Engineer: The target is a tetratricopeptide repeat protein from Rhodobacterales.

Target sequence: MSRLALIVLALLLPLTARAETCPPPPDHTETFDGLFEEVQAAPDAGAAQQVVNRMWALWADAPDARAQEILDRGMRRRSAYDFLGAMQDFDRLIAYCPDYAEGYNQRGFVSFIRQDYPAALIDLDRVIALSPRHTGALTGRALTLMALGRTAEARADLLVALALNPWLPERRFLDQLTPGPEETDL

Starting binder: MNTLPQLIALAAEFQRELAAGGISEASLDDPDDPDPPEERRIRKAAYYGAEQRFILLVALEEPE

Analyst: Every structure and outcome here is a computed prediction, not a laboratory measurement.

Engineer: Binder E13 forms a salt bridge with target R172, while E51 pairs with target R78 and hydrogen-bonds to S79. What happens with E to D at position 13 plus E to R at position 51?

Analyst: The variant ranks worse, with no reliable binding arrangement. Arginine may be repelled by target R78, but the shorter aspartate could also contribute.

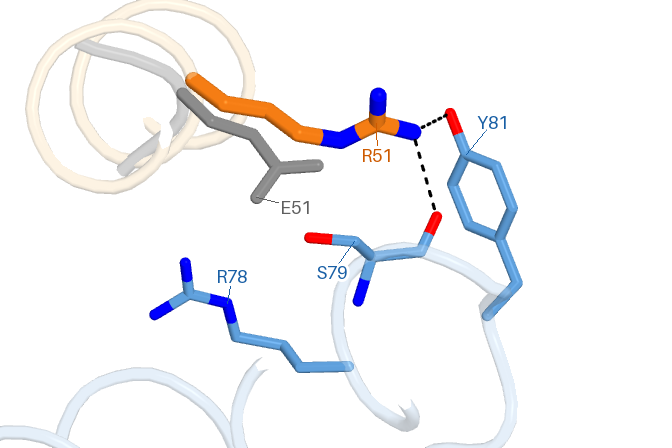
E to R at position 51, with the old side chain gray, the new one orange, and target R78, S79 and Y81 blue. Each close-up shows one of several predicted models, with close polar atoms joined by dashes; a bond that most other predictions lack is treated as absent in the text.

Engineer: And Y to M at position 48, where the helix 3 tyrosine rests against target M75?

Analyst: Predicted affinity is essentially unchanged, so the starting design stays. Methionine touches target W56 and M75, suggesting that the ring is dispensable.

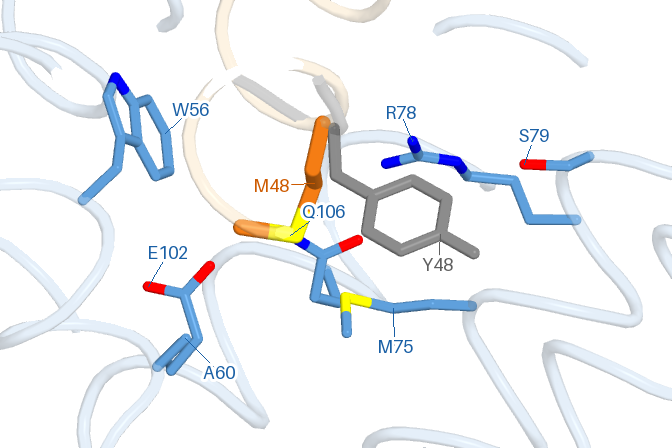
Y to M at position 48, near target W56, M75 and R78.

Engineer: Binder G49, in helix 3, only grazes target W56. What about G to A at position 49?

Analyst: The calculation strongly favors it, making it the running best. The added methyl group sits against target W56, probably filling a gap while steadying the helix. Binder Q52 trades its hydrogen bond to target N105 for one to R78, and binder R53 gains a salt bridge with target E170.

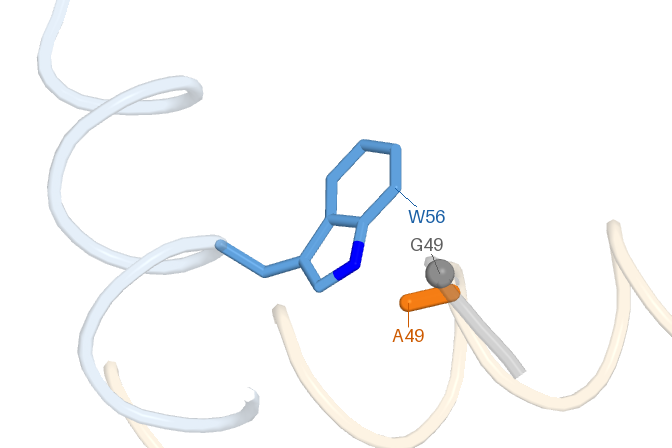
G to A at position 49, beside target W56.

Engineer: Binder Q52 now hydrogen-bonds to target R78 and Q106 and leans on F109. How does Q to I at position 52 fare?

Analyst: It ranks far worse and cannot be placed with confidence. Isoleucine's side chain cannot form those hydrogen bonds, which is a likely cause.

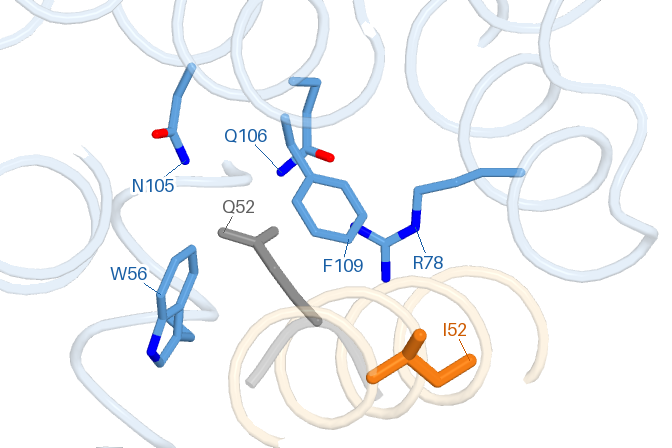
Q to I at position 52, overlaid on the earlier pose near target R78, Q106 and F109.

Engineer: In helix 3, binder I42 contacts target N53 and A57, and binder L56 nestles among target F109, F112 and L143. What about I to E at position 42 with L to N at position 56?

Analyst: Predicted affinity is much lower, and no dependable pose emerges. Both substitutions put polar groups where hydrocarbon made contact, so either could be responsible.

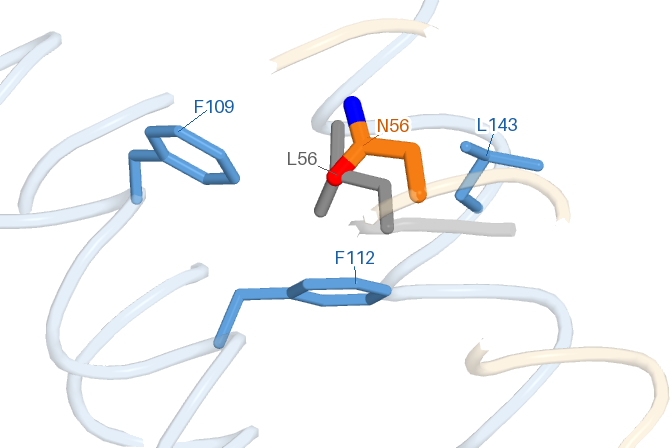
L to N at position 56, with target F109, F112 and L143.

Engineer: And N to Y at position 2, a loop site with no lasting target contact?

Analyst: This is expected to enhance affinity and joins the running best. Binder Y2 makes a backbone hydrogen bond with target Q115. In helix 1, I8 settles against target Y81 and F83, and binder A11 against Y81, while binder E13 and E17 lose their partners. The benefit may come from how that helix sits.

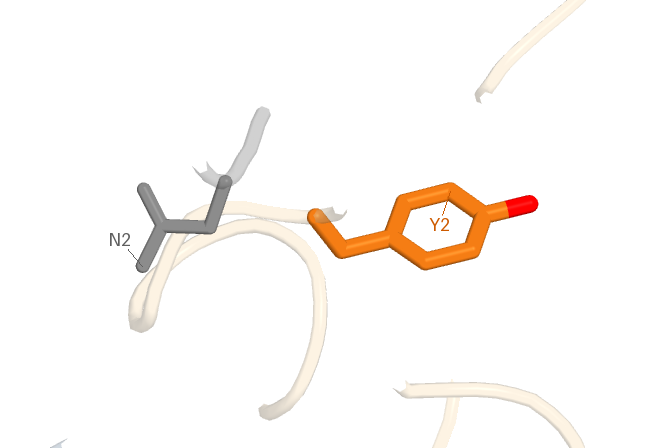
N to Y at position 2, with the old binder overlaid on the new pose and no target residue near enough to draw.

Engineer: Binder A12, in helix 1, touches target Y81 and makes a backbone hydrogen bond with it. What does A to L at position 12 do?

Analyst: The calculation strongly disfavors it. Leucine finds no steady partner, the binder shifts, and its Y2 and I8 contacts disappear. The side chain is probably too bulky to fit beside target Y81.

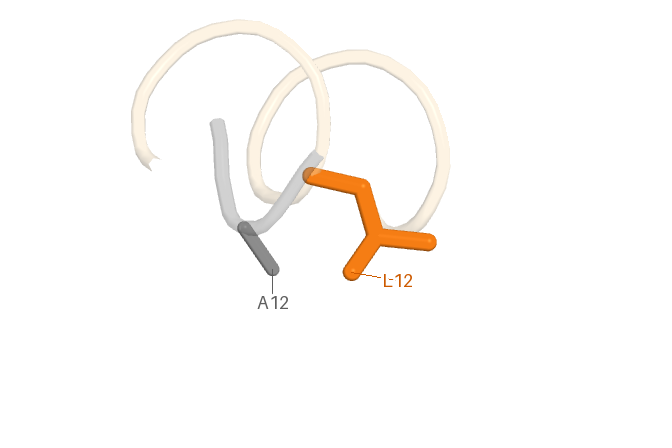
A to L at position 12, with the old binder overlaid on the new pose and no target residue near enough to draw.

Engineer: What about L to F at position 56, where leucine meets target F109, F112 and L143?

Analyst: Predicted affinity is lower. Phenylalanine keeps those partners and reaches target G140, but binder Y2 and I8 lose their contacts. The larger ring may disturb the seating of helix 1.

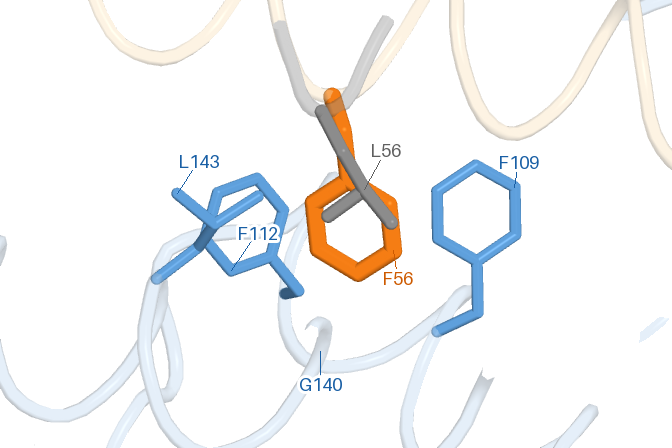
L to F at position 56, among target F109, F112, G140 and L143.

Engineer: Binder A45, in helix 3, lies against target W56 and A57. How does A to V at position 45 compare?

Analyst: It ranks far worse, with no trustworthy placement. A branched side chain probably crowds this close approach between helices.

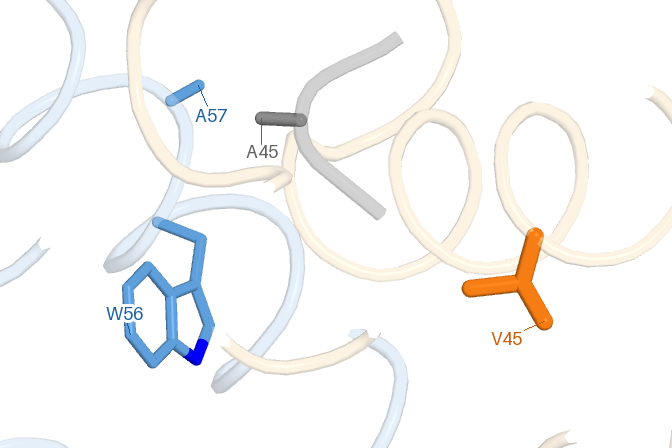
A to V at position 45, overlaid on the earlier pose beside target W56 and A57.

Engineer: And L to A at position 56, again replacing the leucine against target F109, F112 and L143?

Analyst: That is expected to reduce affinity. Alanine scarcely reaches those residues, the pose moves, and binder Y2 and I8 disengage. It seems too small for this hydrophobic patch.

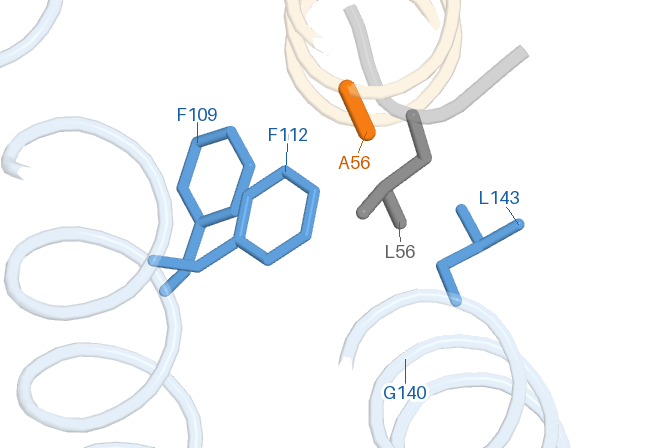
L to A at position 56, with target F109, F112, G140 and L143.

Engineer: What about A to T at position 45, the alanine touching target W56 and A57?

Analyst: Predicted affinity is far lower. Threonine contacts target A57 and A60 but leaves W56, and the displaced binder loses its Y2 and I8 contacts. Threonine branches next to the backbone just as valine does, which points to shape as the problem.

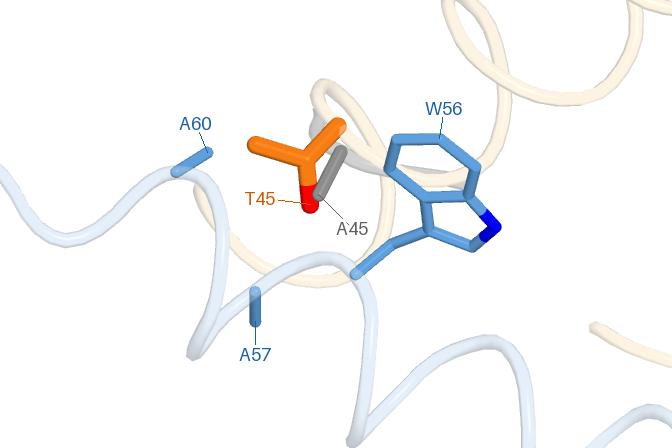
A to T at position 45, near target W56, A57 and A60.

Engineer: And A to S at position 12, where alanine rests on target Y81?

Analyst: The calculation favors it, and it becomes the running best. Serine keeps the backbone hydrogen bond with target Y81 and adds one through its hydroxyl. It apparently offers a polar partner while remaining small enough to fit.

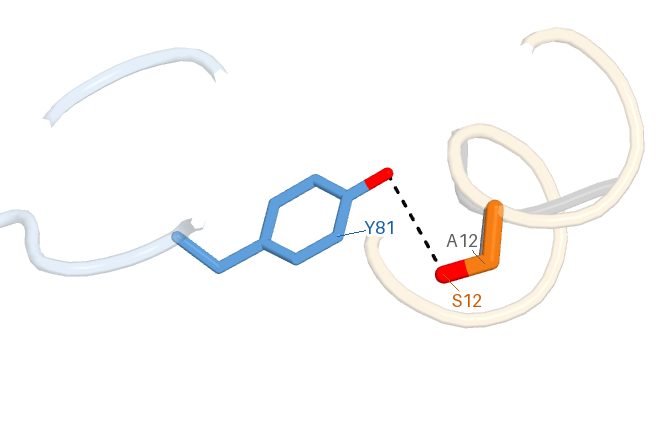
A to S at position 12, beside target Y81.

Engineer: Binder Y2 has its backbone bond with target Q115, while S27, in helix 2, has no regular partner. What about Y to R at position 2 with S to A at position 27?

Analyst: The ranking is about level, so neither is kept. Binder R2 preserves the bond, A27 stays free, and M1 gains contact with target A147. Position 2 seems not to require an aromatic ring.

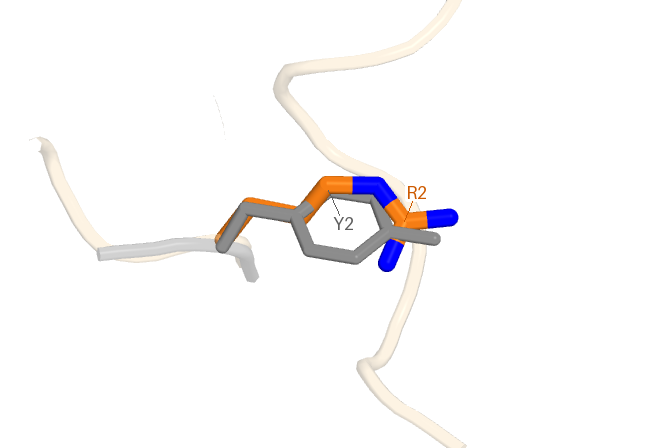
Y to R at position 2, with no target residue near enough to draw.

Engineer: Binder Q15, in helix 1, hydrogen-bonds to target S79 and Y81, as binder Q52 does to target R78 and Q106. What follows from Q to T at position 15 plus Q to W at position 52?

Analyst: The pair is disfavored by the calculation. Threonine only brushes target Y81, and tryptophan lies against target W56, N105 and F109. Both glutamines' hydrogen bonds vanish, a plausible cost that cannot be assigned to either substitution alone.

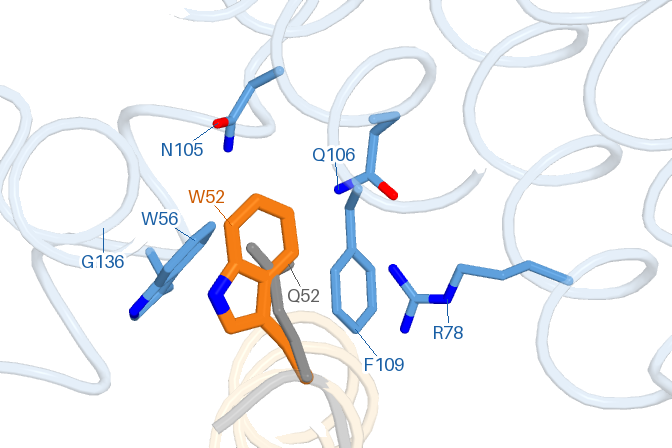
Q to W at position 52, near target W56, R78, N105, Q106 and F109.

Engineer: And T to H at position 3, where the loop threonine lightly touches target Q115?

Analyst: It is expected to reduce affinity sharply. Histidine holds no stable contact, binder Y2 loses its bond with target Q115, and binder L4 leaves target F83 and I113. Threonine may help organize the start of helix 1.

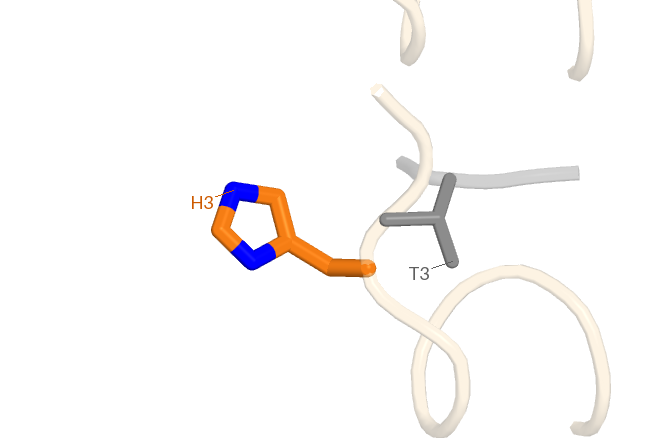
T to H at position 3, with the old binder overlaid on the new pose and no target residue near enough to draw.

Engineer: The binder's terminal M1 skims target Y117, and its helix 2 residue E25 leans on target R76. What about M to D at position 1 with E to R at position 25?

Analyst: Predicted affinity holds steady, and the running best stays. Both contacts persist, even with arginine beside target R76, so charge may matter little at these sites unless the effects cancel.

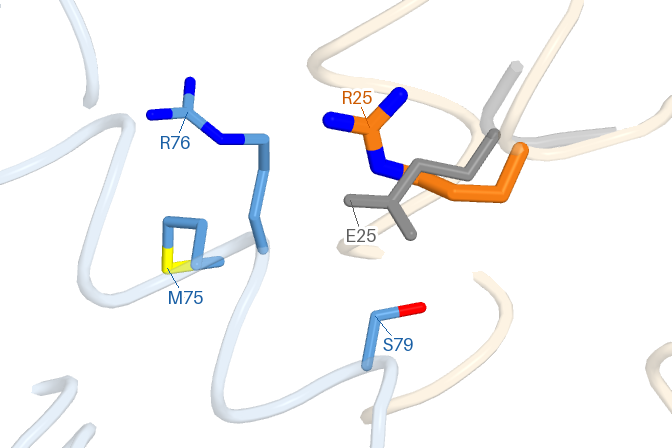
E to R at position 25, near target M75, R76 and S79.

Engineer: Binder G21, in helix 1, has no consistent contact, while R53, in helix 3, hydrogen-bonds to target Q49 and touches P169. How about G to V at position 21 with R to E at position 53?

Analyst: The variant ranks better, and both substitutions are kept. Valine still has no steady partner. Glutamate stays against target P169 but loses the Q49 bond and sits near the similarly charged E170. These contacts do not explain the gain, and neither substitution can be credited alone.

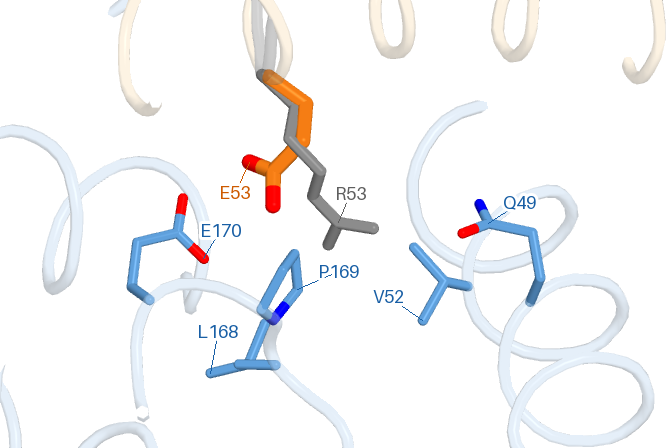
R to E at position 53, near target Q49, P169 and E170.

Engineer: Which design is best overall?

Analyst: The one carrying Y2, S12, V21, A49 and E53. It ranks far better than the start, and its interface is predicted with confidence.

Final binder: MYTLPQLIALASEFQRELAAVGISEASLDDPDDPDPPEERRIRKAAYYAAEQEFILLVALEEPE

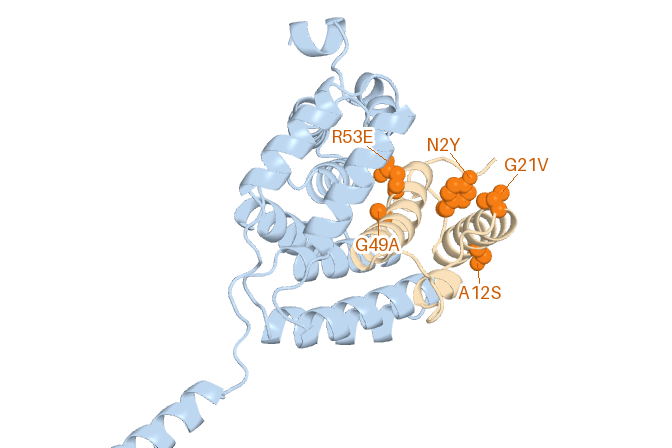
The final complex, with the target pale blue, the binder pale orange, and side chains that differ from the start as orange spheres.

Engineer: What does this target want from a binder?

Analyst: The predictions favor a closely fitted helix 3, with alanines at positions 45 and 49 against target W56. Leucine at position 56 suits the patch of target F109, F112 and L143 better than phenylalanine or alanine, and binder I55, L57 and L60 extend the hydrophobic face. Beside it, binder Q52 hydrogen-bonds to target R78 and Q106, while binder K44, E51 and E61 form salt bridges with target D72, R78 and R172, respectively.

They also favor helix 1 seated on target Y81, through hydrophobic I8, a small hydrogen-bonding serine at position 12 and glutamine at position 15. The preceding loop does well with tyrosine or, apparently, arginine at position 2 and threonine at position 3. The calculations argue against branching at position 45, bulk at position 12, histidine at position 3 and hydrophobic replacements for binder Q52.